# A helical minibinder against a DUF2924 protein from Bradyrhizobium

The surface that this binder covers on its target, a DUF2924 domain-containing protein from Bradyrhizobium, has two parts. One is a helix bearing aromatic and small side chains, followed by a highly charged loop. The other is a group of strands and loops where hydrophobic residues lie among polar and basic ones.

Target sequence: MRNIPITTDVFAAIWQARKEGEESEDAILRRILGLPAQTAPEVTGGRRGGFYDERSGVHFPEGREIYRTYKGHKVEAVAHLDRWFVRATGQSFHSLHKLSQAINNGKQENAWLNWKYRDPDTGEEHLIDHLRKTQGASES

The binder is a 64-residue miniprotein with three helices.

Starting sequence: QNYTKEEKFARYVAEKRYKYALKKYKGDKKFRKILKPFYERFKKTGSSDDFRAMMRVVDFKEDQ

At the outset, binder helix 1 touches target Val78 and Phe85 on the strands, helix 2 lies along the target helix from Thr8 to Gln16, and helix 3 reaches both regions. All structures and binding outcomes described here come from computation, and none has been measured. Each mutant is made from the best design so far, called the baseline, and compared with it.

## 1. Valine in place of Arg17

Valine in place of Arg17, in binder helix 1, is predicted to weaken binding. The arginine has no persistent partner in the starting complex, and valine only grazes target Phe85 and Gly90, so the contacts offer little explanation. The low helix propensity of a β-branched residue may contribute. Arg17 stays.

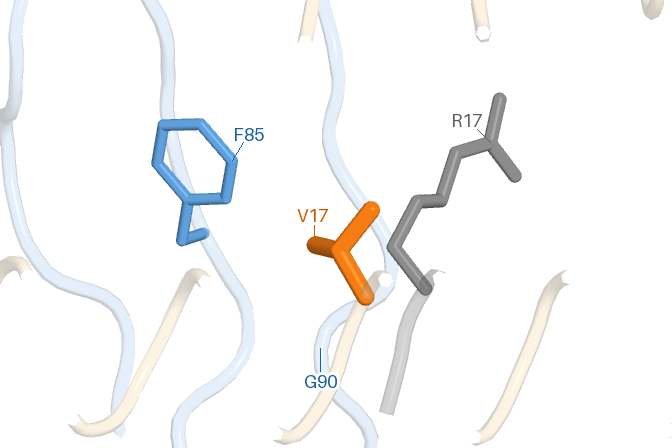
Valine in place of Arg17 near target Phe85 and Gly90, with the old side chain in gray, the new one in orange and target residues in blue. In every panel, a dashed line is a polar contact in that particular model; the discussion ignores those that don't recur across predictions.

## 2. Proline in place of Phe51

Proline in place of Phe51, near the start of binder helix 3, is expected to enhance affinity greatly. Phenylalanine rests against target His80, Leu81 and Phe85, whereas proline makes no lasting contact. Helix 1 engages more fully instead: binder Tyr12 and Lys16 meet target Phe85, and binder Val13 meets target His80. Binder Met55 leaves target Phe85, and the salt bridges from binder Lys30 and Arg56 to target Asp9 and Glu25, respectively, disappear.

Removing the bulky ring plausibly lets helix 1 settle onto the strands, and proline is generally tolerated in the first turn of a helix. This mutant becomes the baseline.

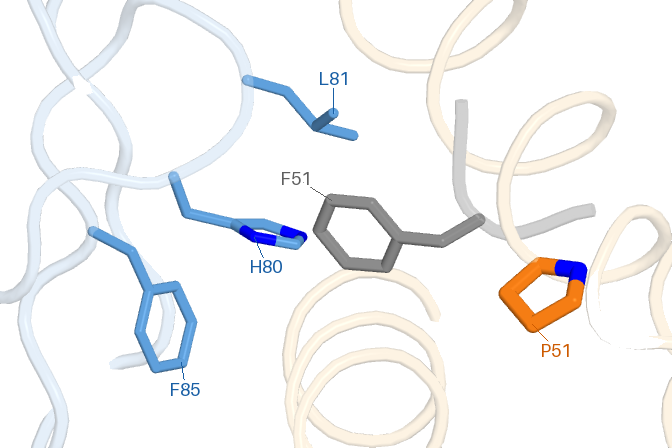
Proline in place of Phe51, with target His80, Leu81 and Phe85.

## 3. Phenylalanine in place of Arg41

With phenylalanine in place of Arg41, in binder helix 2, predicted binding is sharply reduced. In the baseline, the arginine donates a hydrogen bond to the backbone of target Gln16. Phenylalanine has no side-chain donor and finds no steady packing in exchange, which probably accounts for the loss. The substitution is discarded.

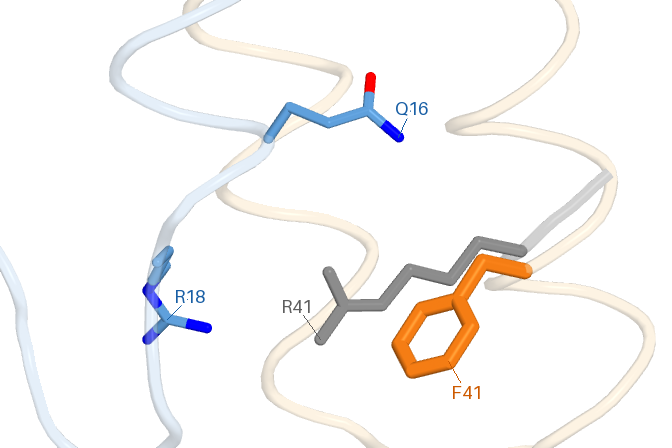
Phenylalanine in place of Arg41, with target Gln16 and Arg18.

## 4. Alanine in place of Phe60

The mutant with alanine in place of Phe60, late in binder helix 3, is inferior by the score. The ring covers target Ile6, Thr7, Thr8 and Phe11, of which the methyl group reaches only Phe11. A new hydrogen bond from binder Gln64 to target Thr8 apparently does not make up for the shorter reach. The baseline keeps Phe60.

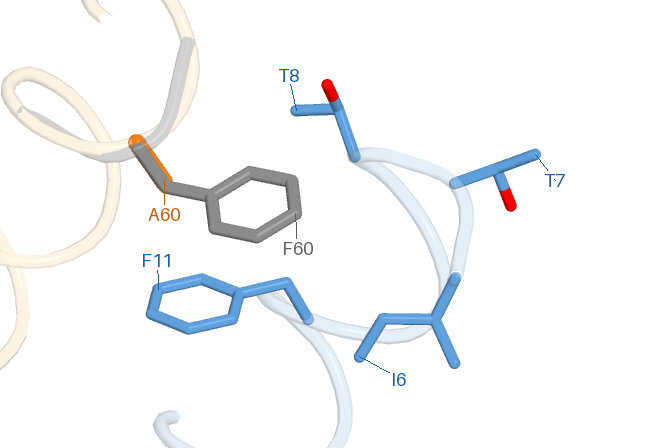
Alanine in place of Phe60, beside target Ile6, Thr7, Thr8 and Phe11.

## 5. Glutamine in place of Asp59

Glutamine in place of Asp59, in binder helix 3, is expected to reduce affinity substantially. Both side chains lie against target Arg83, but only aspartate forms a salt bridge with it, so the missing charge is a likely cause. Helix 1 also changes: binder Lys16 loses its hydrogen bond to the backbone of target Arg87, and binder Arg17 parts from target Ser92. Binder Phe9 and Arg52 gain contacts with target Gly63 and Leu81, respectively, without offsetting these losses. Asp59 is retained.

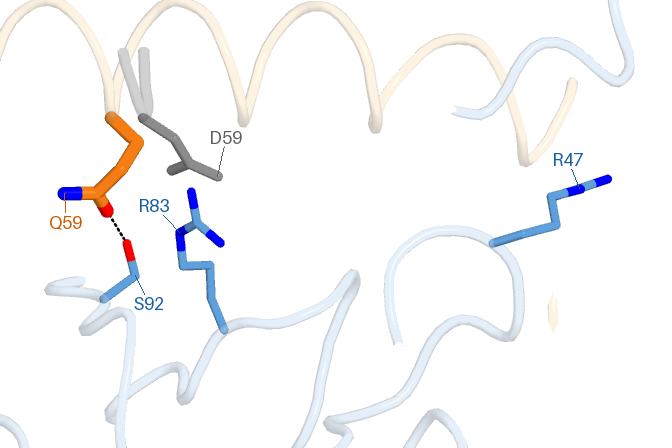
Glutamine in place of Asp59, with target Arg47, Arg83 and Ser92.

## 6. Leucine in place of Phe9

Predicted binding is reduced by leucine in place of Phe9, in binder helix 1. The aromatic ring sits on target Val78 and His80, while leucine touches target Glu62 instead. A broad, flat side chain seems to fit this part of the strands better than a branched aliphatic one, although both are hydrophobic. The baseline stands.

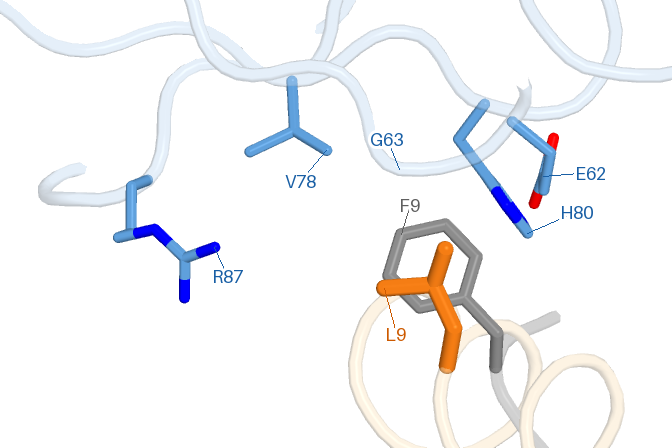
Leucine in place of Phe9, with target Glu62, Gly63, Val78, His80 and Arg87.

## 7. Glutamine in place of Met55

Glutamine in place of Met55, in binder helix 3, leaves predicted binding essentially unchanged. Methionine only brushes target His80, whereas glutamine forms a hydrogen bond with it, and binder Arg52 comes to rest on target Leu81. An amide gives up bonds to water when it pairs across an interface, which may cancel the gain. Met55 is kept.

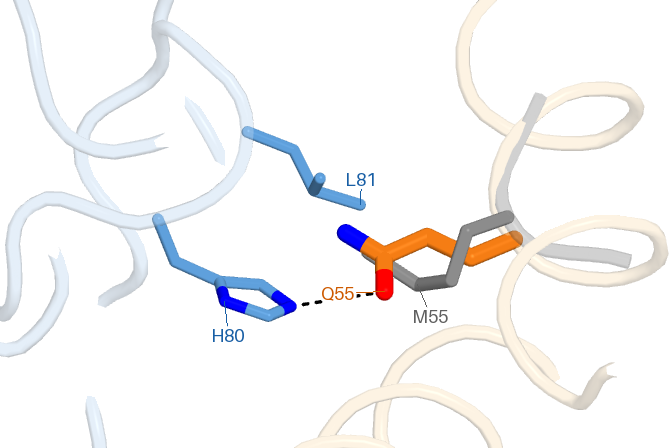
Glutamine in place of Met55, near target His80 and Leu81.

## 8. Tyrosine in place of Phe38

Tyrosine in place of Phe38, in binder helix 2, is predicted to weaken binding. Either ring lies against target Ala12, Trp15 and Gln16, and tyrosine adds hydrogen bonds to the target backbone at Ala12 and Gln16. The contacts alone do not explain the result. One possibility is that desolvating and accommodating the hydroxyl costs more than these bonds return. Tyrosine is not adopted.

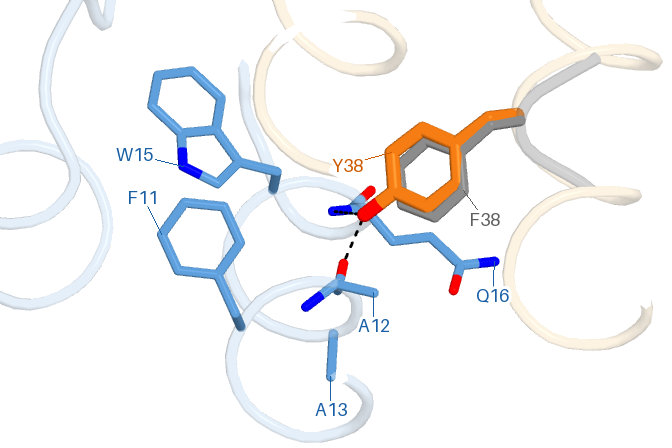
Tyrosine in place of Phe38, with target residues including Ala12, Trp15 and Gln16.

## 9. Alanine in place of Val57

With alanine in place of Val57, in binder helix 3, the design is markedly inferior by the score. Valine fits against target Phe11 and Ala12, which alanine scarcely reaches. Elsewhere, binder Arg52 gains contact with target Leu81, and binder Arg17 moves away from the like charge of target Arg83. That these seemingly helpful changes fail to compensate suggests that close nonpolar packing on the target helix matters a great deal. Val57 remains.

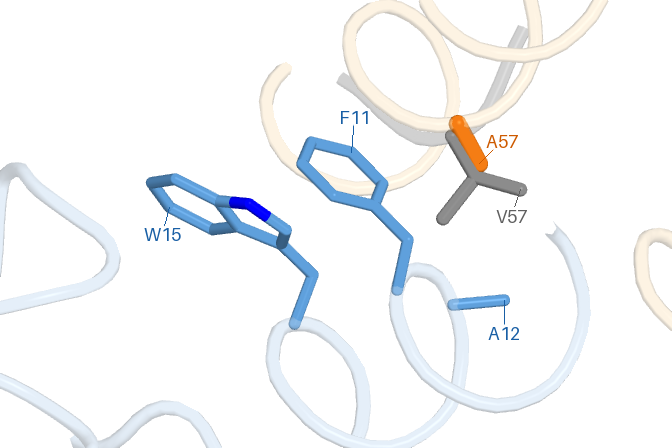
Alanine in place of Val57, with target Phe11, Ala12 and Trp15.

## 10. Tryptophan in place of Asp59

Tryptophan in place of binder Asp59 is predicted to weaken binding greatly. The indole spreads over target His80, Leu81, Arg83 and Ser92 and forms a hydrogen bond with the serine, but the salt bridge to target Arg83 is gone. Binder Arg17 shifts from target Arg83 and Ser92 toward Gly90, and binder Arg56 loses target Phe11.

Glutamine and tryptophan differ widely in size, yet both remove the charge and both fare poorly. The ion pair therefore appears more valuable here than added contact area, and Asp59 stays.

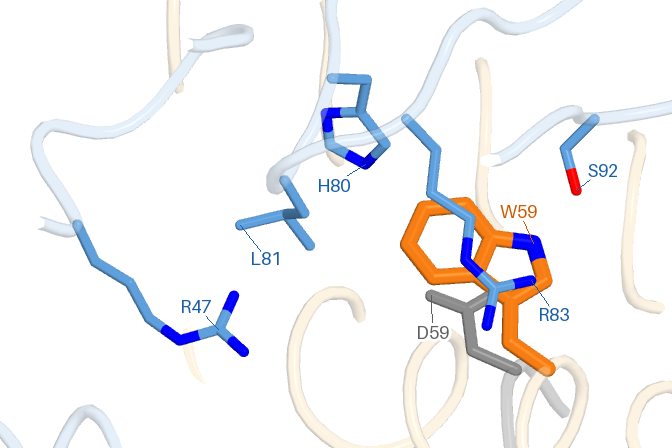
Tryptophan in place of Asp59, with target Arg47, His80, Leu81, Arg83 and Ser92.

## 11. Glutamine in place of Phe60

Predicted binding is about the same with glutamine in place of binder Phe60. Glutamine gives up target Ile6 and Thr7 but still lies against Thr8 and Phe11. Both it and binder Gln64 form hydrogen bonds with target Thr8. Set beside the alanine mutant, this suggests that position 60 needs enough length to span these two target residues, but need not be aromatic. The baseline retains phenylalanine.

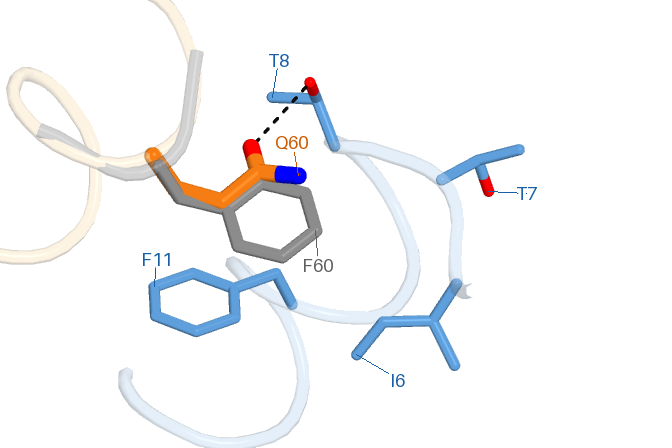
Glutamine in place of Phe60, beside target Ile6, Thr7, Thr8 and Phe11.

## 12. Arginine in place of Lys61

Arginine in place of Lys61, near the end of binder helix 3, is expected to reduce affinity. Lysine makes only glancing contact with target Thr8, and arginine lies more fully against it. Binder Lys30 also regains its packing and salt bridge with target Asp9. These gains leave the outcome unexplained, and the substitution is not carried forward.

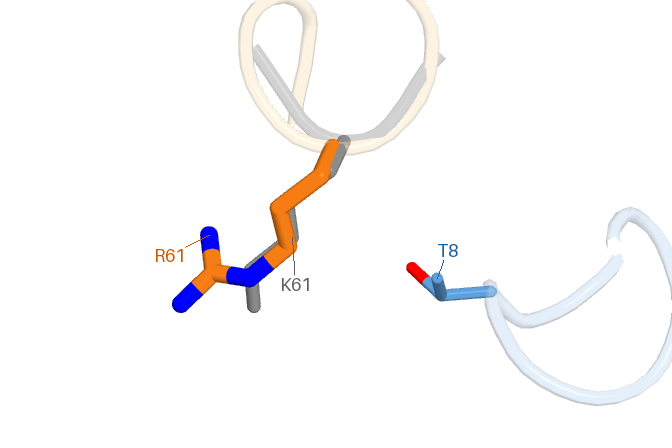
Arginine in place of Lys61, next to target Thr8.

## 13. Lysine in place of Arg56

The mutant with lysine in place of Arg56, in binder helix 3, is comparable to the baseline by the score. Lysine preserves the packing on target Phe11 and Trp15, although its charge lies near that of target Arg47. The aromatic pair may chiefly need a long hydrocarbon stem to lie against, which either residue supplies. Arg56 is kept.

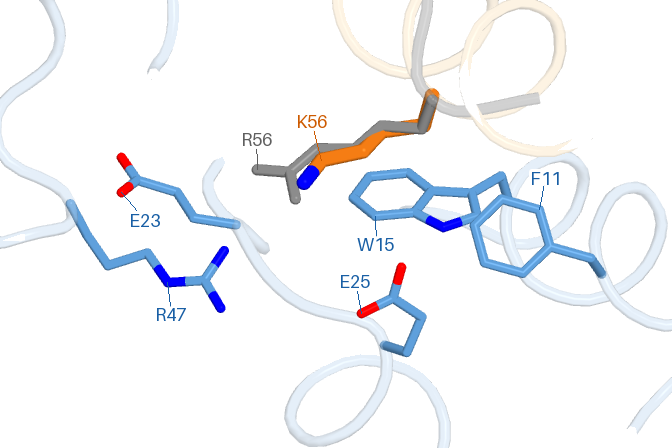
Lysine in place of Arg56, with target Phe11, Trp15, Glu23, Glu25 and Arg47.

## 14. Methionine in place of Arg52

Methionine in place of Arg52, in binder helix 3, is expected to have little effect on affinity. The arginine's salt bridge with target Glu23 gives way to packing on target Trp15 and Glu23. The two kinds of interaction appear to be of similar worth at this position. The baseline does not change.

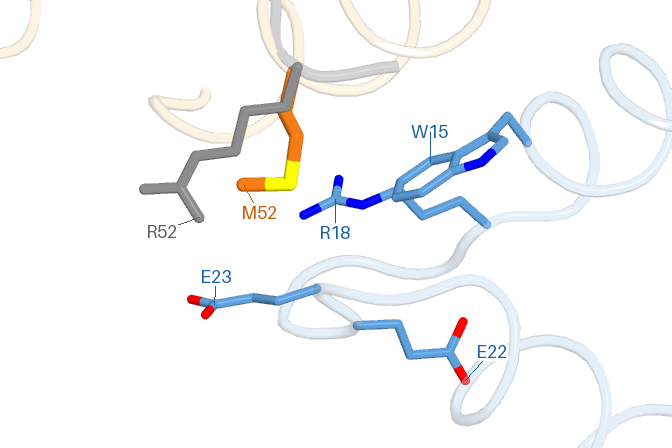
Methionine in place of Arg52, with target Trp15, Arg18, Glu22 and Glu23.

## 15. Glycine in place of Lys16

With glycine in place of Lys16, in binder helix 1, predicted binding is greatly reduced. Lysine lies across target Phe85 and donates a hydrogen bond to the backbone of target Arg87. Glycine does neither, and the binder shifts on the target. Binder Tyr12, Arg17 and Arg56 lose target Phe85, Ser92 and Phe11, respectively, while binder Pro37 meets target Gln16. The lysine probably helps to fix the binder's orientation, and glycine may also loosen the helix. Lys16 is retained.

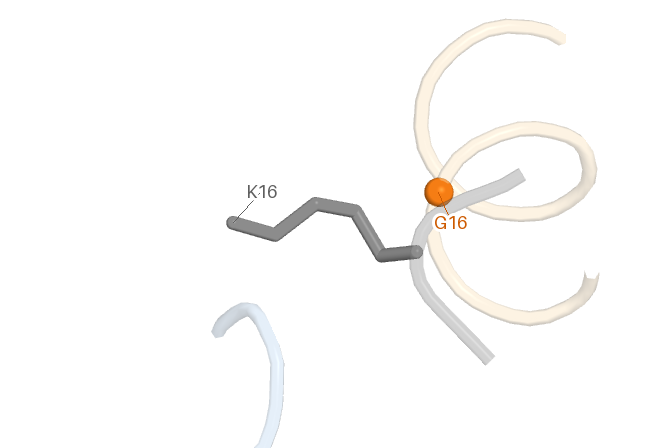
Glycine in place of Lys16, with the previous binder superposed on the mutant's pose.

## 16. Valine in place of Tyr20

Valine in place of Tyr20, in binder helix 1, is expected to reduce affinity severely. Tyrosine extends to target Gly90 and Gln91, while valine has no stable partner. Binder Tyr12 and Lys16 also leave target Phe85, and binder Arg17 leaves target Ser92, although binder Arg52 and Met55 gain contact with target Leu81. Glycine exposes backbone on which a ring can rest, and this contact may steady the rest of helix 1. Tyr20 stays.

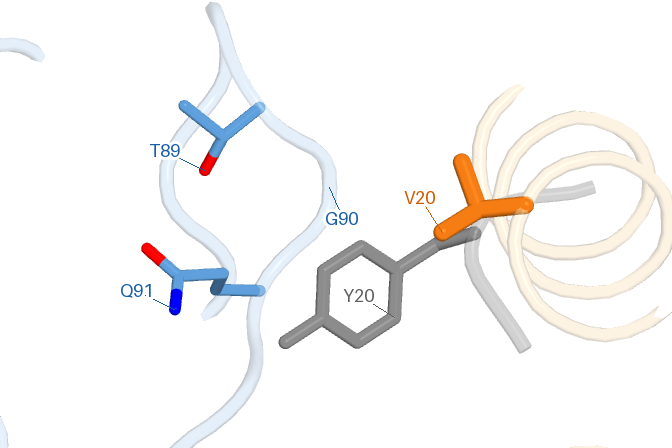
Valine in place of Tyr20, with target Thr89, Gly90 and Gln91.

## 17. Leucine in place of Asp49

Leucine in place of Asp49, at the start of binder helix 3, is predicted to strengthen binding. Aspartate forms a salt bridge with target Arg18 but also sits near the negative charges of target Glu20 and Glu23. Leucine rests against target Arg18, Gly21 and Glu23, and binder Ser47 gains a hydrogen bond to target Glu20.

Relief of repulsion and added packing seem to outweigh both the lost ion pair and a new approach of binder Arg41 to the like-charged target Arg18. This mutant, which also carries Pro51, becomes the baseline.

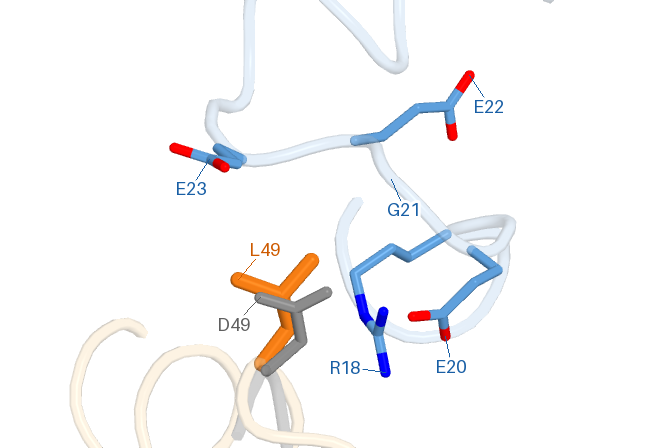
Leucine in place of Asp49, with target Arg18, Glu20, Gly21, Glu22 and Glu23.

## 18. Leucine in place of Val13

Leucine in place of Val13, in binder helix 1, is inferior by the score. Both residues touch target His80 and Phe85, but binder Phe9 loses target His80, and binder Lys16 loses its bond to the backbone of target Arg87. In return, binder Tyr12 and Met55 reach target Arg87 and Phe85, respectively, and binder Arg41 withdraws from target Arg18. The larger side chain may nudge its neighbors off their partners. Val13 is kept.

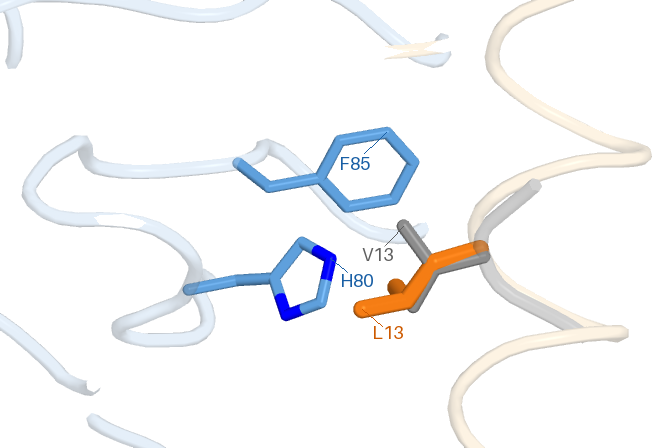
Leucine in place of Val13, with target His80 and Phe85.

## The resulting design and the target's preferences

The best design carries proline in place of Phe51 and leucine in place of Asp49. Its predicted binding is greatly improved over that of the starting design, and its interface is modelled with confidence.

Final sequence: QNYTKEEKFARYVAEKRYKYALKKYKGDKKFRKILKPFYERFKKTGSSLDPRAMMRVVDFKEDQ

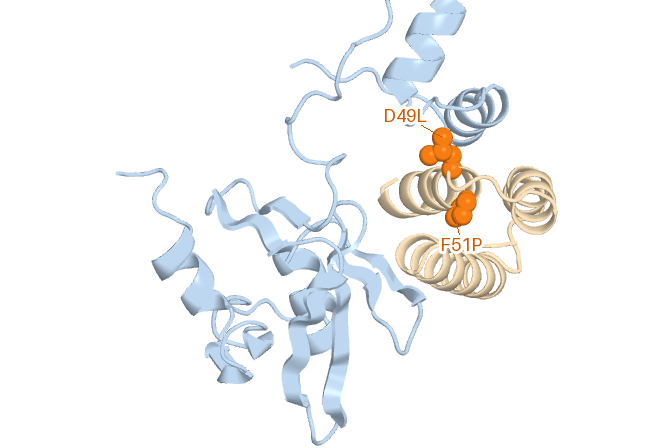
The whole final complex, with the target in pale blue, the binder in pale orange and the substituted side chains, Leu49 and Pro51, as orange spheres.

On the target's strands and adjoining loops, the predictions favor a closely seated helix 1, with aromatic rings at binder positions 9 and 20, a compact valine at 13, and a lysine at 16 that both packs and bonds to backbone. Arginine is preferred to valine at 17. Proline at 51 appears to make room for this arrangement, and an acidic residue at 59 pairs with target Arg83.

Along the target helix, they favor phenylalanine at binder position 38, valine at 57, arginine over phenylalanine at 41, and a side chain at 60 long enough to cover target Thr8 and Phe11. Beside the acidic loop, leucine suits position 49 better than aspartate. There is some latitude at binder positions 52, 55 and 56, which accept methionine, glutamine and lysine, respectively.

The predictions argue against shortening the binder side chains at 16, 20 or 57, removing the charge at 59, and placing a bulky ring at 51. They also discourage adding contacts for their own sake: tyrosine at 38, tryptophan at 59 and arginine at 61 each engage the target more extensively, yet each is expected to reduce affinity.